The target is a pentapeptide repeat-containing protein from Actinomycetes: LLLKTSELARAKAPGRKKNPRGAALRGARLSGANLRGANLRGAYLIAADLSRADLRTADLIGADLRDANLRGADLRGAVFLTQPQLNAAHGDPKTHIPPPLTRPTHWT

The starting binder is an antibody Fv: VH: QVQLQQSGTELVMPGASVKMSCKASGYDIADYAMHWVKQRPGQGLEWIGSILKAFNIKSHNEKFKGKATLTVDESSSTAYMQLSSLTSEDSAVYFCSRSDDGNNRLDYWGQGTSVTVSS VL: DIVLTQSPAILSVSPGERVSFSCRASQNIKNYLHWYQQRTNESPRLIIKYASTLLSGIPSRFSGSGSGTDFTLSINSVESEDIADYYCQQGSRHLLTFGGGTKLELK

Predicted structure:
Amino acid sequence: LLLKTSELARAKAPGRKKNPRGAALRGARLSGANLRGANLRGAYLIAADLSRADLRTADLIGADLRDANLRGADLRGAVFLTQPQLNAAHGDPKTHIPPPLTRPTHWT
Amino acid sequence: QVQLQQSGTELVMPGASVKMSCKASGYDIADYAMHWVKQRPGQGLEWIGSILKAFNIKSHNEKFKGKATLTVDESSSTAYMQLSSLTSEDSAVYFCSRSDDGNNRLDYWGQGTSVTVSS
Amino acid sequence: DIVLTQSPAILSVSPGERVSFSCRASQNIKNYLHWYQQRTNESPRLIIKYASTLLSGIPSRFSGSGSGTDFTLSINSVESEDIADYYCQQGSRHLLTFGGGTKLELK
Repeated sequence: LLLKTSELARAKAPGRKKNPRGAALRGARLSGANLRGANLRGAYLIAADLSRADLRTADLIGADLRDANLRGADLRGAVFLTQPQLNAAHGDPKTHIPPPLTRPTHWT
Repeated sequence: QVQLQQSGTELVMPGASVKMSCKASGYDIADYAMHWVKQRPGQGLEWIGSILKAFNIKSHNEKFKGKATLTVDESSSTAYMQLSSLTSEDSAVYFCSRSDDGNNRLDYWGQGTSVTVSS
Repeated sequence: DIVLTQSPAILSVSPGERVSFSCRASQNIKNYLHWYQQRTNESPRLIIKYASTLLSGIPSRFSGSGSGTDFTLSINSVESEDIADYYCQQGSRHLLTFGGGTKLELK
């Protein structure tokens, strides 16, 4: 599995195992944050609270959104966002999803 | 060992700008949010804003939007705050502080930079 | 913004007395409430995280409690080294706020 994150510029040596960038966002409290156009490539957003965050045009390639809270978040124009990433997160009727993605069935 | 070393005392004229620094050691400065906190003489703590360089995430207290500009230079492991259009209300001690894990608690603090705006 | 209201503004006590510091949040912040101690001419120091967890090196006479909107910091037997200002801070959102502080002084 290829790690395509912003950490790649910092992880040069063979056997380097530390990836503190990913740890910095696990469970992060980002409700209501302005993340428009943010570079979130490969970010570990596991269980992060992104409710009501502005994620328009954010780059989410390879980001891990398992159990992330996207309720009320605005993802219009998000770059390289995939259906499996959305399916792993939690949203609601107010979550704005870019085409061609569809609202996961487990969202209420 | 995490340490934050701030630049020295500033005496400045009204209307000018000042840029202060916060040098981080013992960790990669880009990987944790750096926060800035204002404290006027004899008064409490007031959060200014934060920057997480690795992901270019910035947050500001609305009161300081346009007043304070936050940057990080990874190559020198130094965070900067620039205050513009200084008035006597900007005379204070300014602290840098690091949050530990994205849960917005401030676990390491610099020693503070005193700024005095002459009247 | 989430407003944190600390009371009282000043606590005057004798050594050995128990004291309590109140912090009330304008919205539910779960346990994302942290306490800081600041002695005169020093930087603040984190002493309690997540409402009730003491940091390493903080004396066991300090304790924290509460969740939601009402939080308390307690010192069960005040010592002279505890003379300081105490601040609560919420980290439940990306915008942080501090309480106004409570000054602890000796009689």

The site combines helical target residues (Pro20, Arg21, Ala24, Leu25) with loops that include Arg16, Arg26 to Ser31, Leu35 and Leu40. At the start, CDR-H2 rests against target Arg21 and several leucines, while the light chain meets the region around target Arg29. Binder residues are marked heavy or light and numbered sequentially along each chain. All structures and changes in binding described here are computed predictions, unconfirmed by experiment.

Q: What happens when heavy aspartate 28 to tryptophan, heavy aspartate 101 to glutamate and light histidine 94 to phenylalanine are combined?

A: The mutant is predicted to weaken binding, so the starting antibody remains the working design. Light His94 shares a backbone hydrogen bond with target Arg29 and lies against Leu30 and Ala33, whereas the two aspartates make little or no contact. That makes the light edit a plausible cause, but the mutant cannot be placed reliably and no edit is isolated.

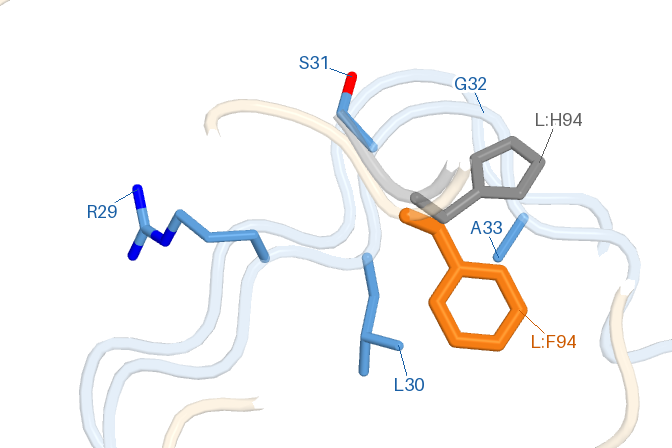
Light histidine 94 (gray) to phenylalanine (orange), with target Arg29, Leu30 and Ala33 in blue. The close-ups each come from a single predicted structure, whose polar contacts are dashed; the description keeps to bonds found in a majority of the models.

Q: How does heavy isoleucine 57 to leucine fare in CDR-H2?

A: Predicted binding is about the same, and the edit is not kept. Both isomers lean on target Leu35, suggesting that either supplies enough hydrophobic bulk. The binder shifts and heavy Gly102 gains a backbone hydrogen bond with target Ala24, without a net benefit.

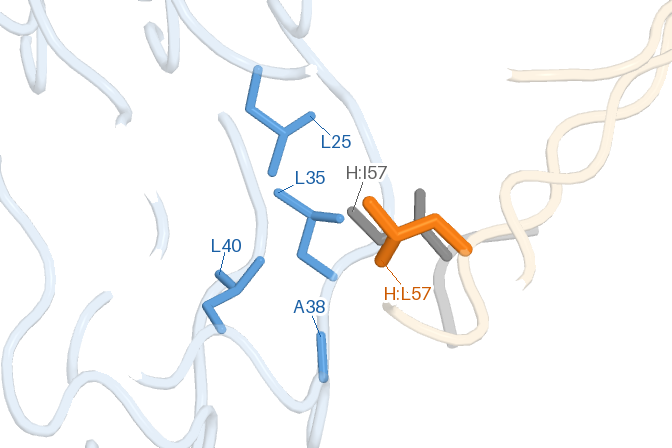
Heavy isoleucine 57 to leucine, with target Leu25, Leu35 and Leu40.

Q: What follows from heavy leucine 52 to valine, heavy phenylalanine 55 to tyrosine, light tyrosine 32 to phenylalanine and light histidine 94 to arginine?

A: Together they are predicted to weaken binding greatly and are dropped. All four alter contact residues: heavy Leu52 and Phe55 cover target Leu25, while light Tyr32 and His94 hydrogen-bond to target Arg29. Shrinking one hydrophobic side chain, making another more polar, removing a hydroxyl and adding positive charge near an arginine could each hurt. No dependable structure emerges to separate these possibilities.

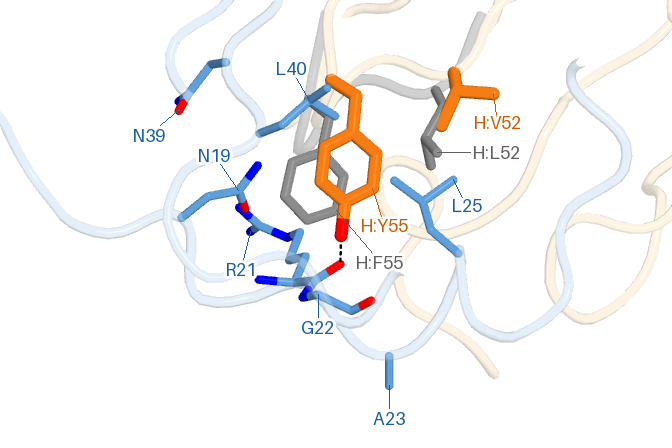
Heavy phenylalanine 55 to tyrosine and leucine 52 to valine, with target Arg21, Leu25 and Leu40.

Q: What does light glycine 91 to proline do in CDR-L3?

A: It is predicted to weaken binding sharply, so glycine stays. Light Gly91 only grazes target Arg29, and the mutant's placement is uncertain, so contacts explain little. Proline restricts the backbone and may distort the loop carrying light His94.

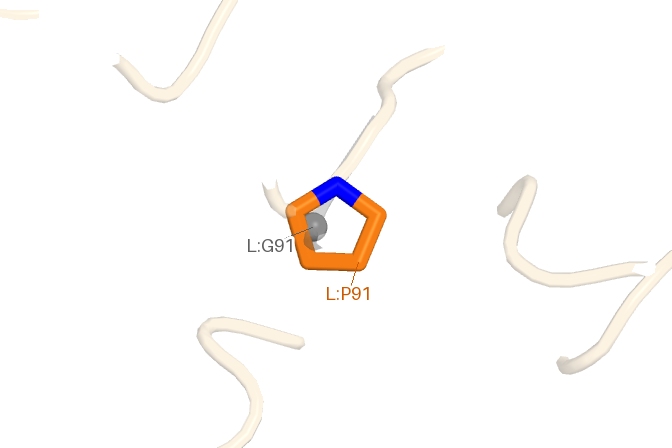
Light glycine 91 to proline, with the mutant laid onto the working design's pose.

Q: What is the effect of heavy asparagine 103 to glutamine, heavy asparagine 104 to tryptophan and light serine 92 to asparagine?

A: This mutant is predicted to strengthen binding and becomes the working design. The old residues, in CDR-H3 and CDR-L3, merely brush target Arg29. Now the longer heavy Gln103 hydrogen-bonds to the backbone of target Arg26 and Gly27. Heavy Trp104 bonds to the backbone of target Arg29 and lays its broad ring against Arg29 and Leu30, while light Asn92 also hydrogen-bonds to that arginine.

The binder shifts, pairing the backbones of heavy Gly102 and target Ala24. Light Tyr32 loses its hydrogen bond to target Arg29, and light Lys30 brings a like charge close to it. The new contacts apparently outweigh these costs, though no single edit can be credited.

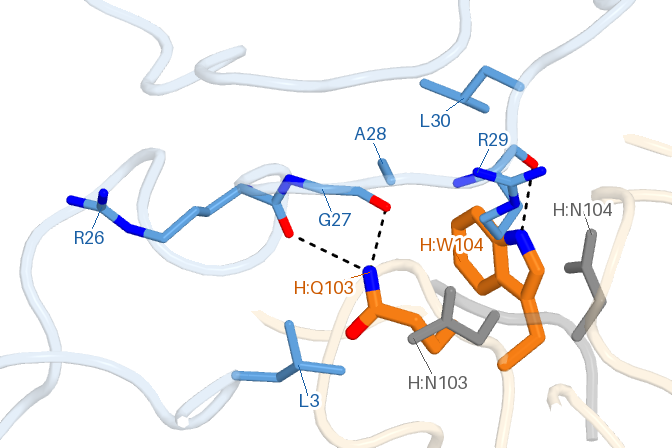
Heavy asparagine 103 to glutamine and asparagine 104 to tryptophan, with target Arg26, Gly27, Arg29 and Leu30.

Q: How does heavy tyrosine 32 to phenylalanine, in CDR-H1, compare?

A: Binding is predicted to stay essentially level, and tyrosine is retained. Heavy Tyr32 touches and hydrogen-bonds to target Asn19, while phenylalanine, lacking the hydroxyl, makes no lasting contact. That interaction therefore seems to contribute little.

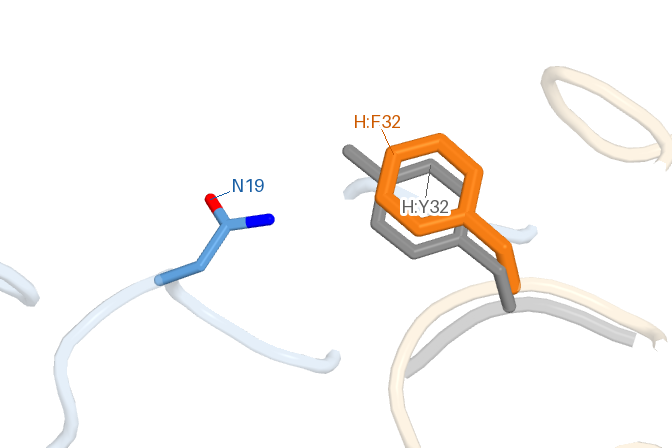
Heavy tyrosine 32 to phenylalanine, with target Asn19.

Q: What about heavy alanine 54 to leucine in CDR-H2?

A: The prediction is for little change, so alanine stays. Both side chains rest against target Arg21. There appears to be room for leucine, but its extra carbons find no new partner.

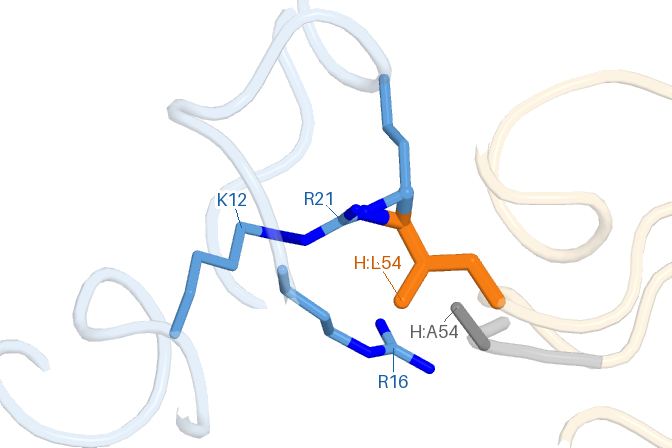
Heavy alanine 54 to leucine, with target Lys12, Arg16 and Arg21.

Q: What comes of the heavy edits glycine 26 to phenylalanine, aspartate 31 to threonine, tyrosine 32 to valine and glycine 102 to lysine?

A: The set is predicted to weaken binding severely and is discarded. In the working design, heavy Asp31 forms a salt bridge with target Arg21, heavy Tyr32 contacts target Asn19, and heavy Gly102 bonds backbone to backbone with target Ala24 and Arg29. Heavy Gly26 has no stable contact. The mutant cannot be positioned with confidence, but losing the salt bridge or crowding that close backbone approach could explain the result.

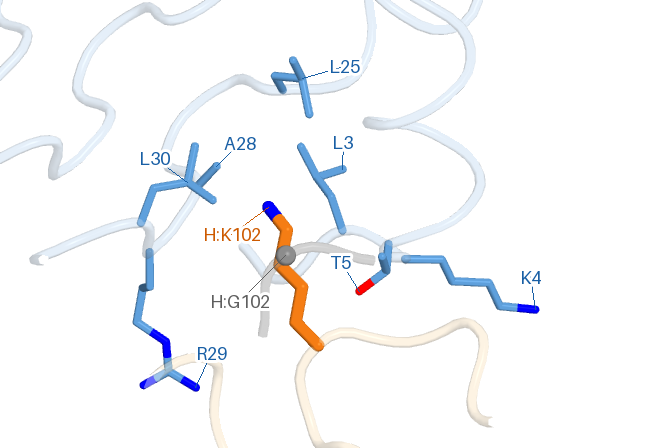
Heavy glycine 102 to lysine, with target Leu25, Ala28, Arg29 and Leu30.

Q: How does a mutant fare with heavy aspartate 31 to glutamate, heavy aspartate 100 to asparagine, heavy glycine 102 to arginine and light tyrosine 50 to threonine?

A: It is predicted to weaken binding greatly, leaving the working design unchanged. Heavy Glu31 keeps its charge but loses the salt bridge to target Arg21. Heavy Arg102 bonds to the backbone of target Ala23 and Arg26, replacing glycine's links to Ala24 and Arg29, and heavy Gln103 loses its bond to target Gly27. The other two positions have no steady contact before or after. The new hydrogen bonds seem a poor exchange for those displaced.

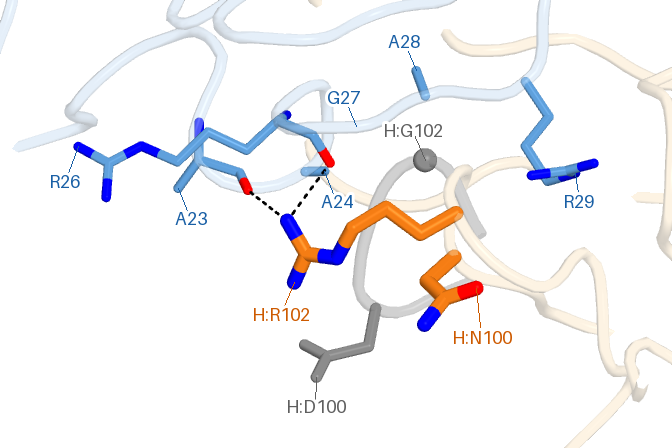
Heavy glycine 102 to arginine and aspartate 100 to asparagine, with target Ala23, Ala24, Arg26 and Arg29.

Q: What does light tyrosine 32 to leucine do in CDR-L1?

A: The edit is predicted to weaken binding markedly and is rejected. Leucine still touches target Arg29, and heavy Phe55 even gains contact with target Asn19, so the contacts alone do not explain the loss. A flat aromatic ring may suit arginine's charged group better than a branched aliphatic chain does.

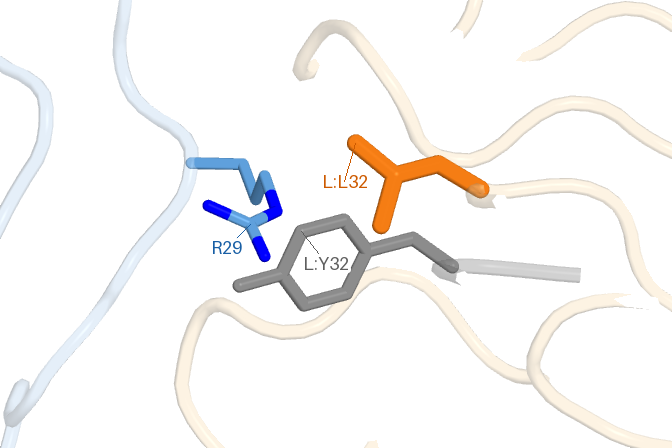
Light tyrosine 32 to leucine, with target Arg29.

Q: And heavy isoleucine 57 to valine?

A: Valine is predicted to weaken binding greatly, so isoleucine remains. Heavy Ile57 now nestles against target Leu25 and Leu35, whereas the mutant has no reliable placement. Since leucine is tolerated in the starting design, the position may depend on reach, which valine lacks by being one carbon smaller.

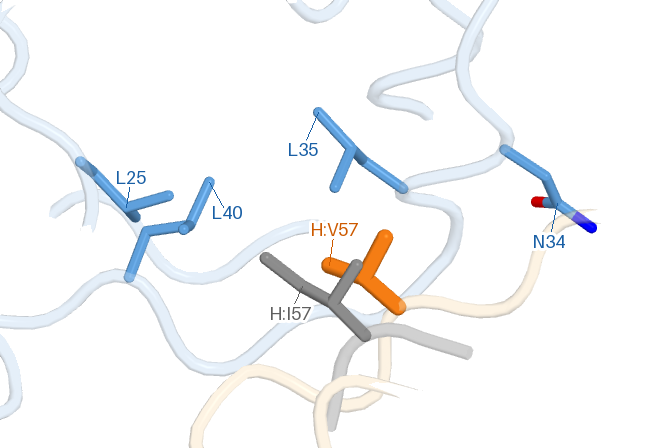
Heavy isoleucine 57 to valine, with target Leu25, Leu35 and Leu40.

Q: What results from heavy tryptophan 104 to valine?

A: This is predicted to weaken binding sharply, and tryptophan is kept. Valine has neither an indole NH to offer the backbone of target Arg29 nor a wide surface to cover Arg29 and Leu30. The mutant's structure is uncertain, but this single edit supports an important role for heavy Trp104.

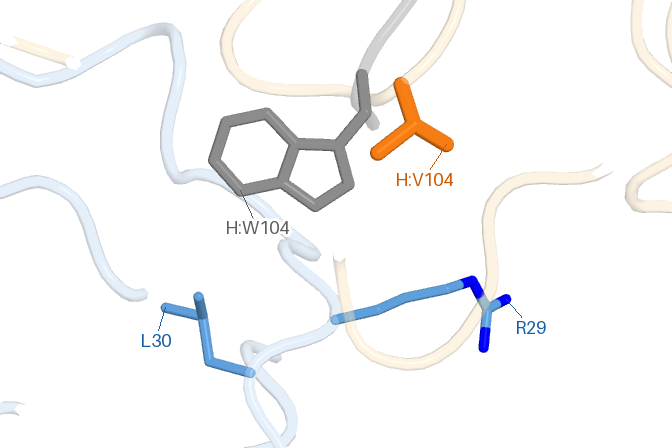
Heavy tryptophan 104 to valine, with target Arg29 and Leu30.

Q: How do the heavy edits alanine 54 to proline, phenylalanine 55 to tyrosine, aspartate 100 to alanine and aspartate 101 to tyrosine work together?

A: They are predicted to weaken binding by a wide margin, and none is kept. Heavy Pro54 still meets target Arg21, heavy position 100 remains without steady contact, and heavy Tyr101 gains packing against target Leu25 and Leu30. Heavy Tyr55 bonds to the backbone of target Arg21 and Gly22, but gives up phenylalanine's backbone link to Asn39 and contact with Ala43. The binder shifts, and heavy Gly102 loses its pairing with the target backbone. Disrupted backbone bonding is a plausible cause, though the responsible edit is unknown.

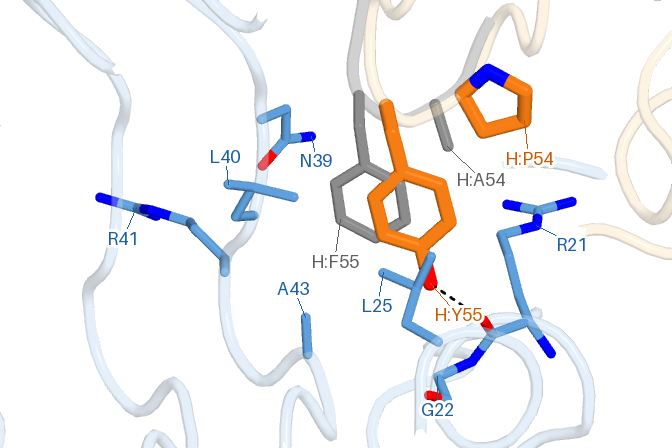
Heavy phenylalanine 55 to tyrosine and alanine 54 to proline, with target Arg21, Gly22, Asn39 and Leu40.

Q: What happens with heavy glycine 102 to leucine alone?

A: On its own, the edit is predicted to weaken binding severely, so it is dropped. Glycine's backbone bonds with target Ala24 and Arg29, while leucine yields no trustworthy arrangement. A bulky side chain probably obstructs this approach, which would also fit the mutants containing lysine or arginine here.

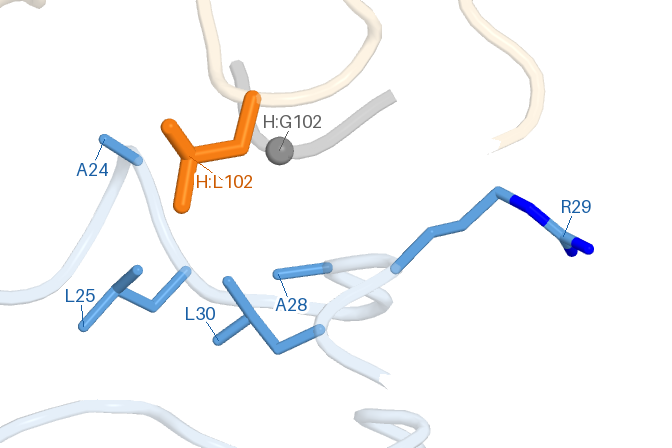
Heavy glycine 102 to leucine, with target Ala24, Leu25 and Arg29.

Q: How does light tyrosine 32 to aspartate fare?

A: Aspartate is predicted to weaken binding greatly and is not adopted. An acid might seem a natural partner for target Arg29, but the edit removes the ring lying against it, and no convincing complex is found. With the leucine result, this suggests that aromatic packing matters more here than opposite charge or hydrophobicity alone.

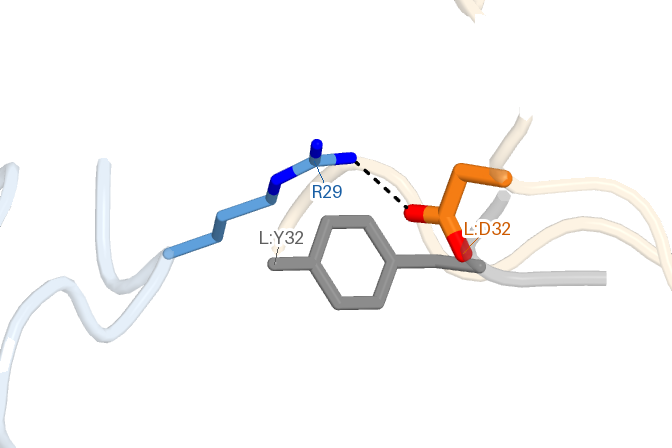
Light tyrosine 32 to aspartate, with target Arg29.

Q: What does heavy aspartate 100 to tyrosine do in CDR-H3?

A: It is predicted to strengthen binding and joins the working design. Aspartate has no steady contact, and tyrosine only skims target Asn19 and Ala24. The ring may fill space at the edge of the interface, but such faint contacts do not settle the reason.

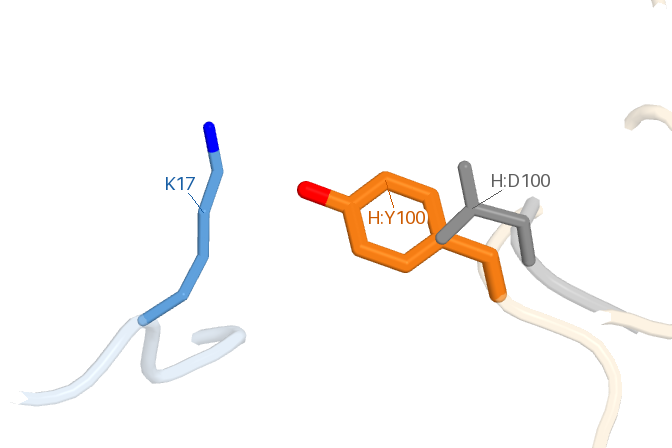
Heavy aspartate 100 to tyrosine, with target Lys17.

Q: What follows from heavy aspartate 31 to leucine, heavy tyrosine 32 to phenylalanine, light arginine 93 to threonine and light histidine 94 to asparagine?

A: The combination is predicted to strengthen binding, and all four edits are carried forward. Heavy Asp31 by now only brushes the target, and leucine adds nonpolar contact with target Pro20. Heavy Phe32 gives up target Asn19, and heavy Leu52 loses target Leu25. Light Asn94 preserves the backbone bond with target Arg29 and packing against Leu30, though not Ala33. Light Thr93, like the arginine it replaces, scarcely meets target Arg29, but removing a positive charge there may ease repulsion. The individual contributions remain unresolved.

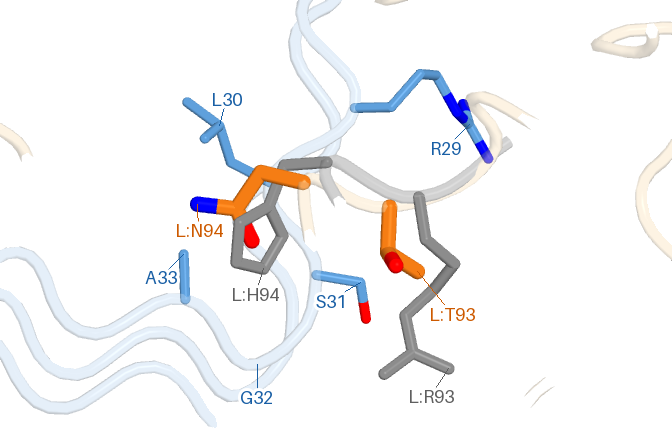
Light histidine 94 to asparagine and arginine 93 to threonine, with target Arg29, Leu30 and Ser31.

Q: What is the effect of heavy alanine 30 to threonine in CDR-H1?

A: Threonine is predicted to strengthen binding and is kept. Neither residue contacts the target steadily, so the effect is probably indirect, perhaps through loop shape. Nearby, the backbone of heavy Leu31 gains a hydrogen bond to target Arg16, and heavy Phe32 settles against the same arginine. Heavy Leu52 regains target Leu25, while heavy Gly102 loses its bond with target Ala24.

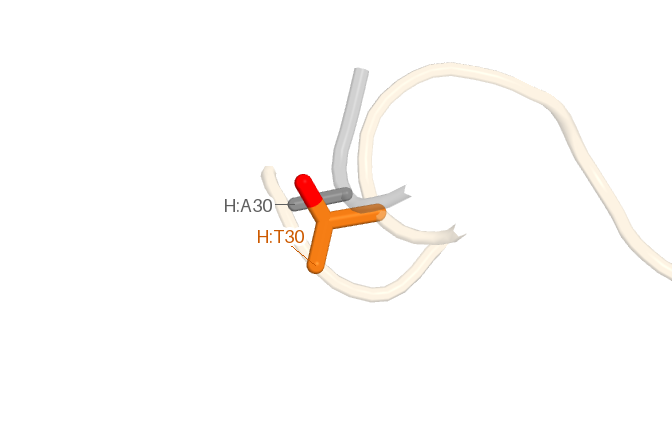
Heavy alanine 30 to threonine, with no target residue close enough to be drawn.

This working design is the best overall, and its accumulated edits are predicted to strengthen binding greatly over the start, with a confidently modelled interface: VH: QVQLQQSGTELVMPGASVKMSCKASGYDITLFAMHWVKQRPGQGLEWIGSILKAFNIKSHNEKFKGKATLTVDESSSTAYMQLSSLTSEDSAVYFCSRSYDGQWRLDYWGQGTSVTVSS VL: DIVLTQSPAILSVSPGERVSFSCRASQNIKNYLHWYQQRTNESPRLIIKYASTLLSGIPSRFSGSGSGTDFTLSINSVESEDIADYYCQQGNTNLLTFGGGTKLELK

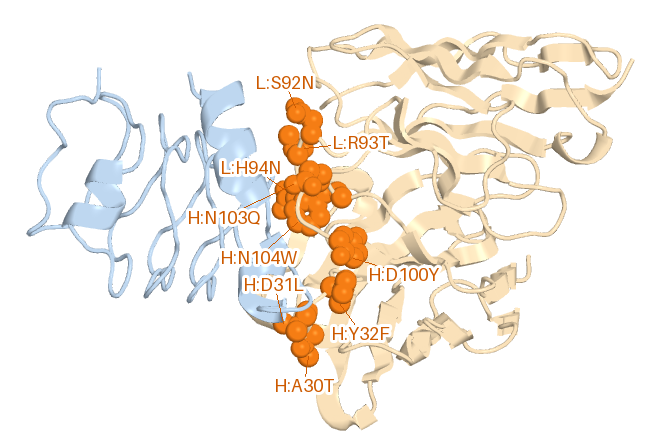
The final complex, with the target pale blue, the binder pale orange and side chains that differ from the start as orange spheres.

The predictions favor a binder that surrounds target Arg29 and hydrogen-bonds to the backbone of its loop. That means glycine at heavy 102, tryptophan at heavy 104 and an aromatic tyrosine at light 32, supported by hydrogen bonds from heavy Gln103, light Asn92 and the backbone of light Asn94. Target Leu25, Leu35 and Leu40 call for hydrophobic partners: heavy Leu52, heavy Phe55 and a side chain of isoleucine or leucine size at heavy 57. At the edge, heavy Leu31, Phe32 and Tyr100 engage target Arg16, apparently helped by heavy Thr30.

The predictions argue against bulk at heavy 102, shrinking heavy 57 or 104, removing the ring at light 32 and placing proline at light 91. Although the site is rich in arginine, they favor close packing and backbone hydrogen bonds over simply supplying negative charge.